# Residue replacements in a nanobody against a bacterial response regulatory domain

Target, a bacterial response regulatory domain: MAKVLLVESDEGTRYLYKVAITFQRIDVEEAENLGQAIELLKRDKYDLVLFDIMTEDFDNLNIFDELKKAKDGIPVVIVSDLKNSSAMKHASILGACDYLVKSENTIGDIIKRVRSIVDDKAKA

Starting nanobody (VHH), 121 residues: QVQLVETGGGSVQAGDSLTLSCAASERISRMVLMGWYRQVPGKEREPVAALFVGDGSTNYADSVEGRFTISRDNAKNTMYLRMSSLKPEDTAVYYCAAFGYDSSGRQYEYWGQGTQVTVSS

Modelled complex:
């Protein structure tokens, strides 16, 4: 069974994503911030990181460098309130598999995208 | 305590349609997801359809997408699963479930007792 590391600081939103991802028959491990996520990546194996980036945290573009140091080659999907093309290009340049703007994607859209990436990785 | 009761199960032929209902004994507060799951004996319970309460979006297992539709009647505290173009592999016990938070902030997970759906070839 595939396993996702969910990084989300808001407890209510974190539960929503956990239940939604579990519906897709994907195991979920939760982290409240980047630091917890890095510690979990060192201890366990994951098929994807789903990272809900807060607007104030976006200027810290070293998130991928820190994740890559902890686990190279792991797919990262960003969820964010920011919808400008510069942020999207930055995430792509830094190696994100996808960048999903919350105002443009339903919960169903987000978990379908997660399922798709996990399925593609399982084929490789 | 909230009780979920599934009805509408039965035996049908391949190609037929069937609608399952899931009635809640009372209004469920702070719900985040309502869903249908199914289980074949000797196998793990698997998800079938979900309705996300916050944005109204839905998600379906690949095996049923395009054939099954989840819907809700808020006034009756009832969820439905309309199943069309049924196949023998849809034979299972179907469970409805609700996930959310109670008034004390504790996460809850309510399940029905299940209803049998049998599809003959």
């Amino acid at each position: 069974m595939a396993k996702v590391l969910l990084v989300e600081s808001d407890e209510g939103t974190r539960y929503l994503y956990k239940v939604a991802i579990t519906f897709q028959r994907i195991d979920v491990e939760e982290a409240e911030n980047l630091g917890q996520a890095i510690e979990l990546l060192k201890r366990d194996k994951y098929d994807l990181v789903l990272f809900d980036i807060m607007t104030e945290d976006f200027d810290n573009l070293n998130i991928f460098d820190e994740l890559k140091k902890a686990k190279d080659g792991i797919p990262v999907v960003i969820v964010s309130d920011l919808k400008n093309s510069s942020a999207m290009k930055h995430a792509s340049i830094l190696g994100a598999c996808d960048y999903l703007v919350k105002s443009e994607n339903t919960i169903g859209d987000i978990i379908k995208r997660v399922r798709s990436i996990v399925d593609d990785k399982a084929k490789a | 305590q909230v009780q979920l009761v599934e009805t509408g199960g039965g035996s049908v032929q391949a190609g037929d349609s069937l609608t399952l209902s899931c009635a809640a004994s009372e209004r469920i507060s702070r719900m985040v997801l309502m869903g249908w799951y199914r289980q074949v004996p000797g196998k793990e319970r698997e998800p079938v359809a979900a309705l996300f309460v916050g944005d109204g979006s839905t998600n379906y297992a690949d095996s049923v997408e395009g054939r099954f539709t989840i819907s809700r009647d808020n006034a009756k505290n009832t969820m439905y699963l309309r199943m069309s173009s049924l196949k023998p592999e849809d034979t299972a016990v179907y469970y409805c479930a609700a996930f959310g938070y109670d008034s004390s902030g504790r996460q809850y997970e309510y399940w029905g007792q299940g209803t049998q759906v049998t599809v003959s070839s």

Residues were numbered sequentially along each chain as shown. Response regulatory domains typically act as switches in bacterial signalling, controlled by phosphorylation of an aspartate.

The site on the target was mostly helical. One helical stretch supplied Glu11, Gly12, Tyr15, Leu16, Lys18, Val19, Ala20, Phe23 and Gln24, and another supplied Ile107, Gly108, Ile111 and Lys112. Arg25 and Thr106 lay in loops. The surface was therefore largely nonpolar, with charged residues around it.

In the starting nanobody, CDR1 placed Val32 against Tyr15 and Leu16, and Leu33 against Val19. CDR2 covered the second helical stretch, with Phe52 at its center and Asp55, Ser57 and Asn59 forming hydrogen bonds around it. CDR3 reached Val19 through Phe99 and the Glu11 to Tyr15 region through Tyr101, Gln107 and Tyr108. From the framework, Tyr37 and Pro47 met Phe23, and Glu46 formed a salt bridge with Arg25.

Structures and changes in binding alike were computed, not measured in an experiment. Each design was compared with the best one so far, called the reference, which at first was the starting nanobody.

## 1. Ala50→Tyr

Ala50, in CDR2, rested its small side chain against the target's Phe23. The replacement put a large aromatic ring there. It was predicted to weaken binding greatly, and the reference was kept. The model gave no trustworthy placement for Tyr50, so its new contacts are unknown. The likeliest reason is size: a ring may not fit where a methyl group did.

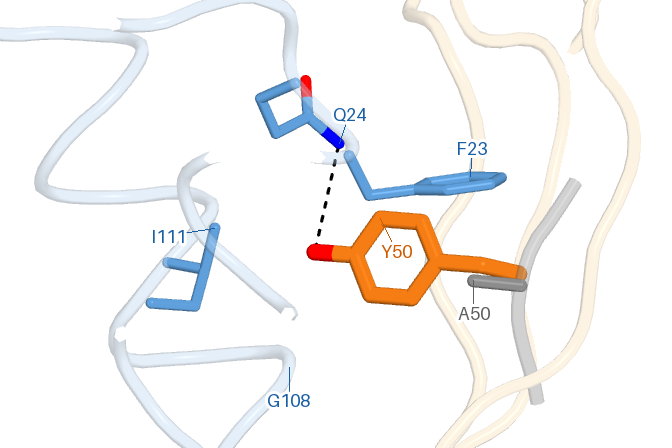
Close-up of Ala50→Tyr near Phe23, Gln24, Gly108 and Ile111 of the target, with the old side chain in gray, the new one in orange and the target's residues in blue. In every panel, a dashed line is a polar contact in that particular model; only those that persist from model to model count as bonds in the text.

## 2. Arg30→Ser

Arg30, in CDR1, made no lasting contact with the target. Serine removed its positive charge and most of its length. Predicted affinity was essentially unchanged, and the reference stayed in place. Ser30 made no lasting contact either, which fits a position outside the working interface.

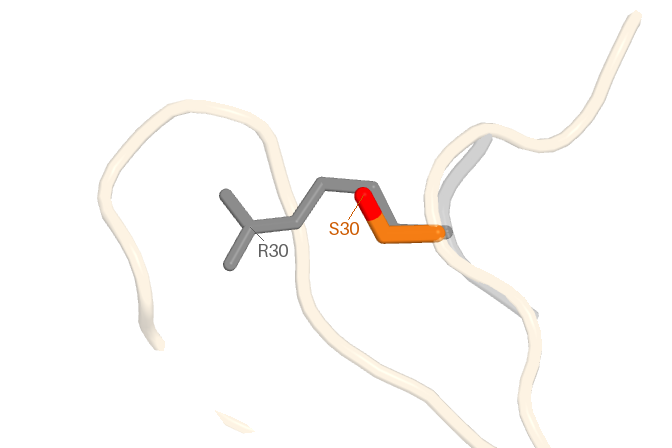
Close-up of Arg30→Ser, with no target residue close enough to be drawn.

## 3. Phe52→Ala + Asn59→Tyr

Both residues belong to CDR2. Phe52 lay across Ala20, Ile107, Gly108 and Ile111, while Asn59 touched Phe23 and Ile111 and hydrogen-bonded to Gln24. The pair of replacements gave a plain predicted loss of binding, and the reference was retained. Neither new side chain could be placed reliably. Losing the broad nonpolar face of Phe52 probably contributed, but the share due to Tyr59 cannot be separated.

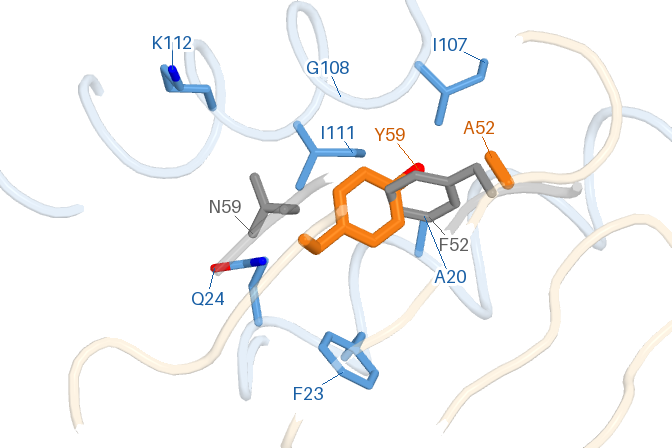
Close-up of Phe52→Ala and Asn59→Tyr near Ala20, Phe23, Gln24, Ile107, Gly108, Ile111 and Lys112 of the target.

## 4. Ser57→Leu + Tyr101→Trp

Ser57, in CDR2, touched Thr106 and used its side chain to hydrogen-bond to the backbone of Gly108. Tyr101, in CDR3, hydrogen-bonded to the backbone of Glu11 and lay against Gly12 and Tyr15. With both replaced, predicted affinity fell sharply, so the reference did not change. The modelled position of the variant was too uncertain to read contacts from. Leucine cannot form the side-chain hydrogen bond that Ser57 made, a plausible part of the loss, though the effect of Trp101 was not isolated.

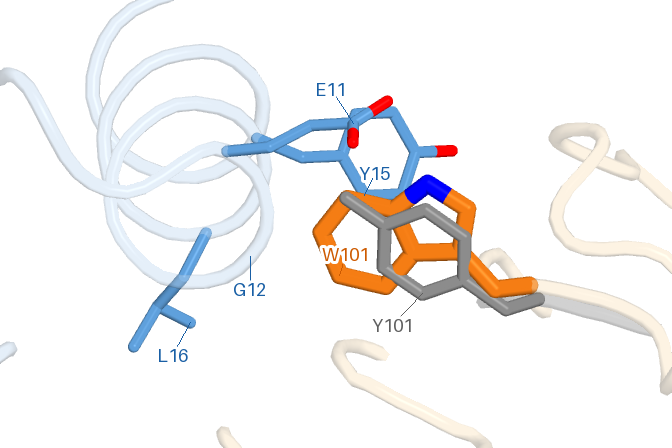
Close-up of Tyr101→Trp, laid onto the earlier design's pose, near Glu11, Gly12, Tyr15 and Leu16 of the target.

## 5. Ala50→Leu + Ser57→Ala

This design enlarged the side chain facing Phe23 and stripped the hydroxyl from Ser57, the residue bonded to the Gly108 backbone. A large predicted loss followed, and the reference was kept. No dependable contacts were available for Leu50 or Ala57. Added bulk at 50 and the missing hydroxyl at 57 are both reasonable causes, and the design does not distinguish them.

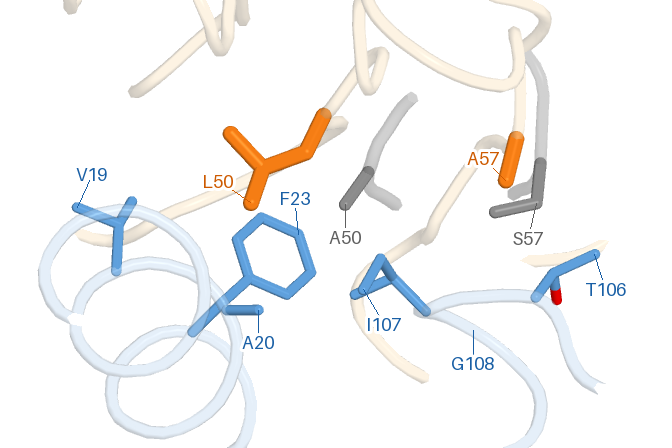
Close-up of Ala50→Leu and Ser57→Ala near Val19, Ala20, Phe23, Thr106, Ile107 and Gly108 of the target.

## 6. Phe52→Leu + Asn59→Ser

Phe52 still spanned Ala20, Ile107, Gly108 and Ile111, and Asn59 still reached Phe23, Ile111 and Gln24. Here the first became a smaller, non-aromatic side chain and the second a shorter polar one. The design was predicted to bind far more weakly than the reference, which remained. The new side chains had no reliable modelled position. Leucine is nonpolar but lacks the flat ring of Phe52, which may matter on this surface; the shorter Ser59 may also have cost something.

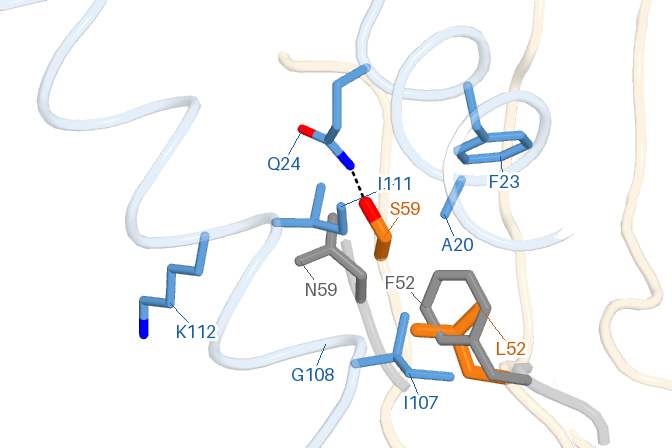
Close-up of Phe52→Leu and Asn59→Ser near Ala20, Phe23, Gln24, Ile107, Gly108, Ile111 and Lys112 of the target.

## 7. Ser57→Thr

This replacement kept the hydroxyl of Ser57, which touched Thr106 and bonded to the Gly108 backbone, and added a methyl group. It was predicted to strengthen binding, and the Thr57 design became the new reference. Thr57 still met Thr106, but the hydrogen bond to Gly108 was gone. Val32 gained Val19 and Pro47 gained Gln24, while Asp55 lost its bond to the Ile107 backbone, Tyr101 lost Gly12 and Tyr108 lost its backbone bond to Tyr15. These contacts do not explain the gain.

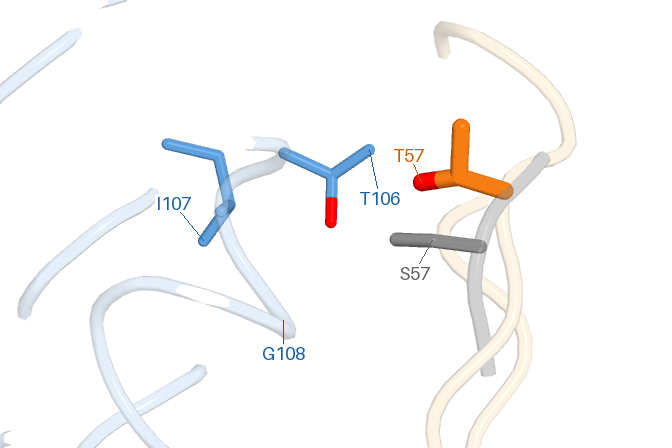
Close-up of Ser57→Thr near Thr106, Ile107 and Gly108 of the target.

## 8. Leu33→Arg

In the Thr57 reference, Leu33 of CDR1 sat against Val19 and Phe23. Arginine brought a long, positively charged side chain to that nonpolar spot. Binding was predicted to weaken severely, leaving the reference as it was. Arg33 could not be placed with confidence. A charge facing nonpolar residues is the simplest explanation.

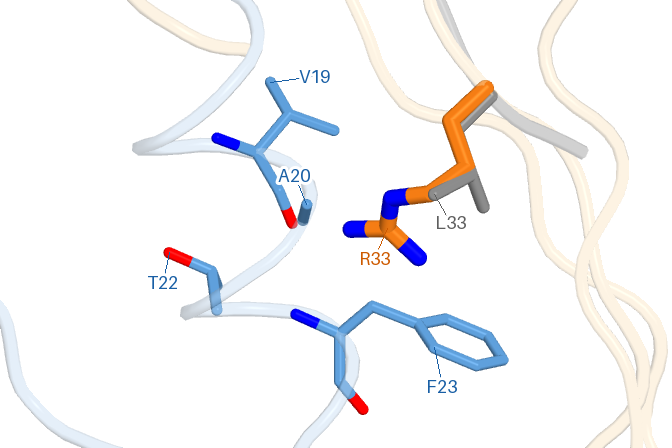
Close-up of Leu33→Arg, laid onto the earlier design's pose, near Val19, Ala20, Thr22 and Phe23 of the target.

## 9. Gly35→Leu

Gly35, also in CDR1, had only a marginal contact with Phe23. Leucine added a branched side chain where there had been none. The outcome was a large predicted loss, and the reference stood. The model offered no firm position for Leu35. Bulk is the probable problem, whether it pressed on the target or on the nanobody itself.

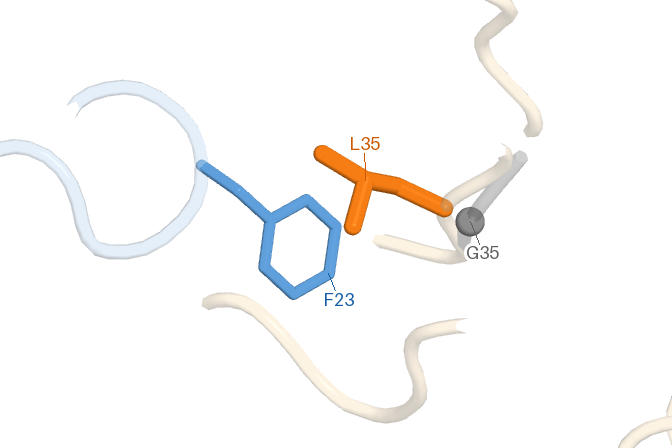
Close-up of Gly35→Leu, laid onto the earlier design's pose, near Phe23 of the target.

## 10. Leu33→Gly + Phe99→Trp

Leu33 and Phe99, from CDR1 and CDR3, both lay against Val19 and Phe23. One lost its side chain, and the other became a larger aromatic. Together they were predicted to weaken binding greatly, so the reference was unchanged. No new contacts could be read with confidence. Glycine leaves nothing to cover the nonpolar patch, a likely cost, while the effect of Trp99 remains unresolved.

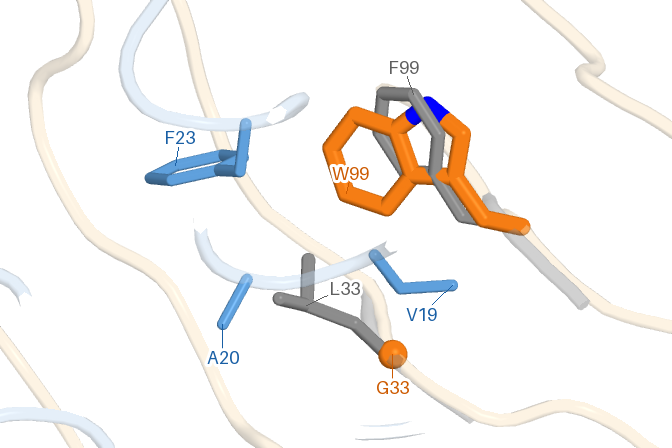
Close-up of Leu33→Gly and Phe99→Trp, laid onto the earlier design's pose, near Val19, Ala20 and Phe23 of the target.

## 11. Leu33→Met + Thr57→Ser

Leu33 touched Val19 and Phe23, and Thr57 touched Thr106. Methionine kept position 33 nonpolar, while serine restored the original residue at 57. Predicted affinity rose by a large margin, and this design became the reference. Met33 lay against Val19. Ser57 kept Thr106 and regained its bond to the Gly108 backbone, and Asp55 regained its bond to the Ile107 backbone. The recovered hydrogen bonds may have helped. Because this design differed from the starting nanobody only at position 33, the predictions also favor Met33 over Leu33 when Ser57 is present.

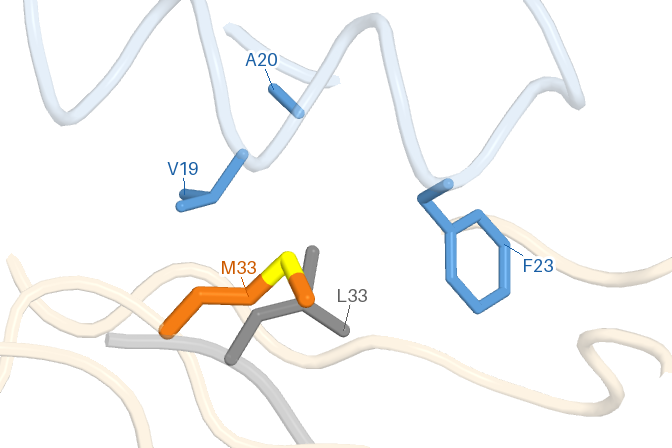
Close-up of Leu33→Met near Val19, Ala20 and Phe23 of the target.

## 12. Phe52→Tyr + Tyr108→Thr

Phe52 covered Ala20, Ile107, Gly108 and Ile111; Tyr108, in CDR3, held Tyr15 through its own backbone. The replacements added a hydroxyl to the first ring and removed the second ring. The result was a plain predicted gain, and the design was carried forward as the reference. Tyr52 kept Ala20, Ile107 and Gly108 but not Ile111, and Thr108 preserved the backbone bond. Elsewhere, Met33 gained Ala20, Glu44 formed a salt bridge with Arg25, and Asn59 exchanged its bond to Gln24 for one to the Gly108 backbone. The new salt bridge may have contributed, but credit cannot be divided between the two replacements.

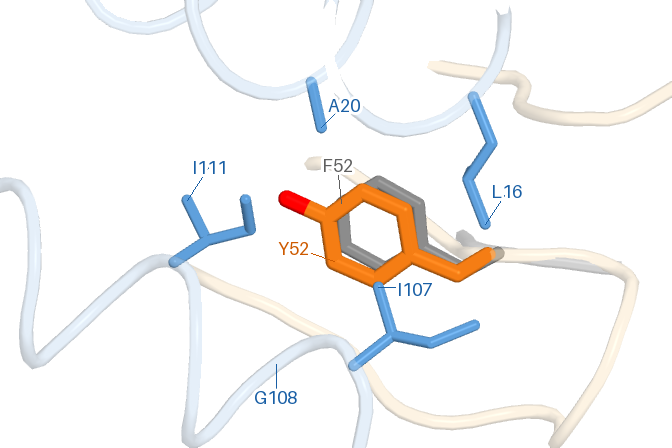
Close-up of Phe52→Tyr near Leu16, Ala20, Ile107, Gly108 and Ile111 of the target.

## 13. Tyr101→Lys

In this reference, Tyr101 hydrogen-bonded to Glu11 and lay against Glu11 and Tyr15. Lysine exchanged the ring for a flexible positive charge. No meaningful change in binding was predicted, and the reference was retained. Lys101 formed a salt bridge with Glu11 but lost the contact with Tyr15. The attraction of opposite charges probably offset the loss of the aromatic contact.

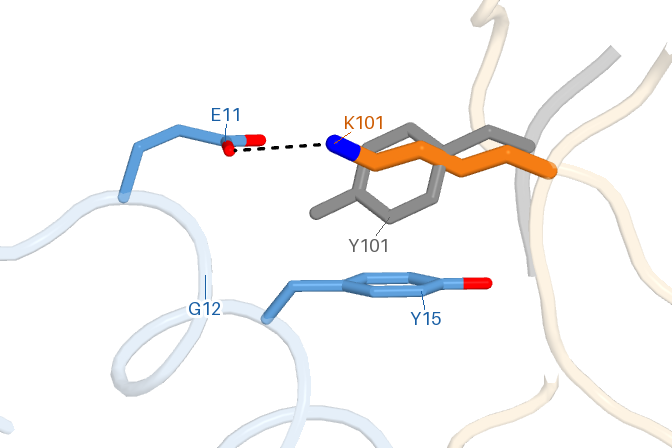
Close-up of Tyr101→Lys near Glu11, Gly12 and Tyr15 of the target.

## 14. Ser57→Glu + Glu109→Asp

Ser57 again touched Thr106 and bonded to the Gly108 backbone. Glu109, in CDR3, only grazed Tyr15. The first replacement added length and negative charge; the second shortened an acid. Predicted affinity dropped steeply, and the reference was kept. Glu57 still met Thr106 but lost the Gly108 bond, Tyr101 lost its contacts with Glu11, and Asp109 grazed Tyr15 as before. The lost hydrogen bonds are a reasonable explanation, with Glu57 the likelier source, though neither replacement was tested alone.

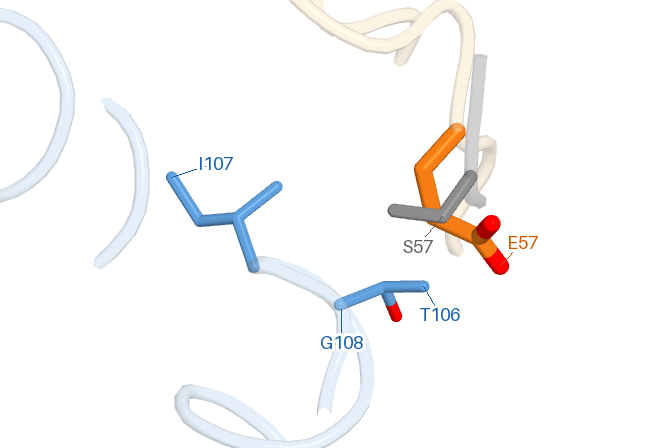
Close-up of Ser57→Glu near Thr106, Ile107 and Gly108 of the target.

## 15. Asp55→Gly + Phe99→Asp

Asp55, in CDR2, touched Ile107 and hydrogen-bonded to its backbone, while Phe99 covered Val19. The design removed one acidic side chain and put another in place of an aromatic ring. It was predicted to bind much more weakly, and the reference remained. Gly55 made no lasting contact, Asp99 sat near Tyr15 and Val19, and the salt bridge between Glu44 and Arg25 disappeared. Losing the Asp55 bond and setting a charge beside Val19 are both plausible causes, not separable here.

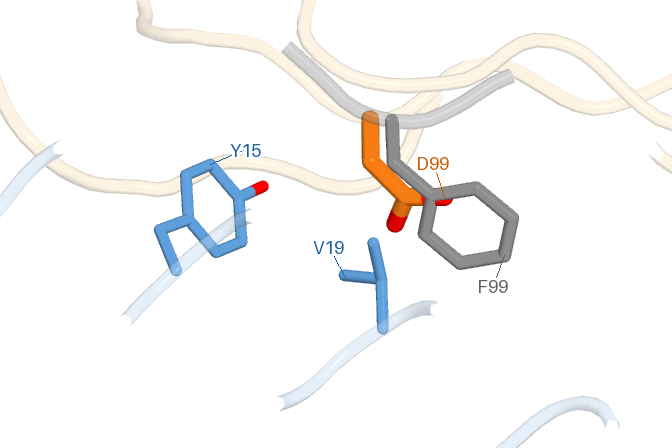
Close-up of Phe99→Asp near Tyr15 and Val19 of the target.

## 16. Thr108→Lys

Thr108 met the target through a hydrogen bond from its backbone to Tyr15. Lysine changed the side chain to a long, charged one. Predicted affinity was about level with the reference, which was not replaced. Lys108 kept the same backbone bond, which probably explains why the side chain mattered little.

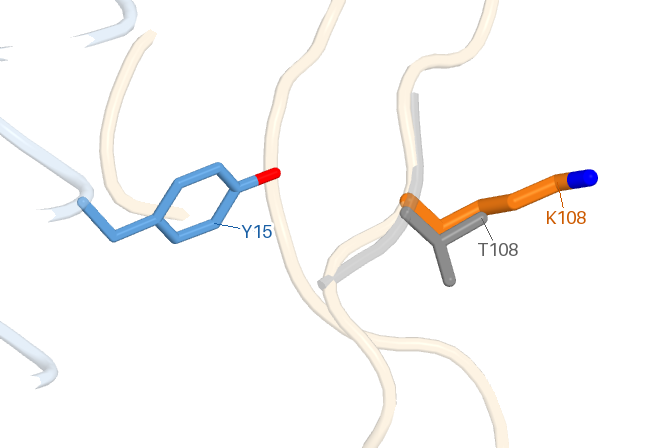
Close-up of Thr108→Lys near Tyr15 of the target.

## Final design and what this target wants

The best design overall was the reference from design 12. It carried Leu33→Met, Phe52→Tyr and Tyr108→Thr, and its predicted affinity was far above that of the starting nanobody.

Final nanobody: QVQLVETGGGSVQAGDSLTLSCAASERISRMVMMGWYRQVPGKEREPVAALYVGDGSTNYADSVEGRFTISRDNAKNTMYLRMSSLKPEDTAVYYCAAFGYDSSGRQTEYWGQGTQVTVSS

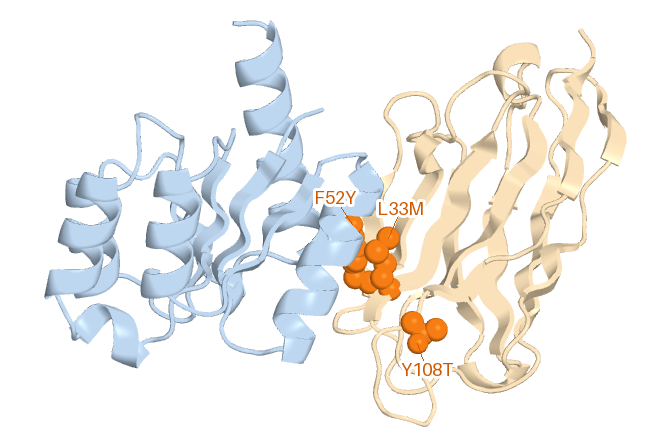
The whole final complex, with the target in pale blue, the binder in pale orange and the side chains that differ from the start as orange spheres.

The predictions favor a binder that covers the nonpolar patch of Val19, Ala20 and Phe23 closely. Position 33 needs a flexible nonpolar side chain: methionine was favored over leucine, and arginine was strongly disfavored. Position 50 should stay small, since tyrosine alone was costly and leucine fared badly in a pair. Position 35 should remain glycine. Phenylalanine is the safe choice at 99, although tryptophan and aspartate were tried only alongside other replacements.

Against Ala20, Ile107 and Gly108, position 52 appears to need an aromatic ring. Tyrosine came with a gain, and alanine and leucine with losses, but always in pairs. Around it, small or medium polar residues are favored. Asp55 and Ser57 can bond to the backbones of Ile107 and Gly108. Threonine at 57 was favored over serine in the starting nanobody, yet the best design carries serine; leucine, alanine and glutamate all appeared in losing pairs. Asn59 is best kept, though its own contribution was never isolated.

Near Glu11, position 101 can be a hydrogen-bonding tyrosine or a positively charged lysine. Near Arg25, an acidic residue such as Glu44 is a sensible partner, although it was not tested directly. Position 108 works through its backbone and tolerated both threonine and lysine, and position 30 has little influence. Above all, the predictions warn against bulk at 35 and 50 and against positive charge at 33.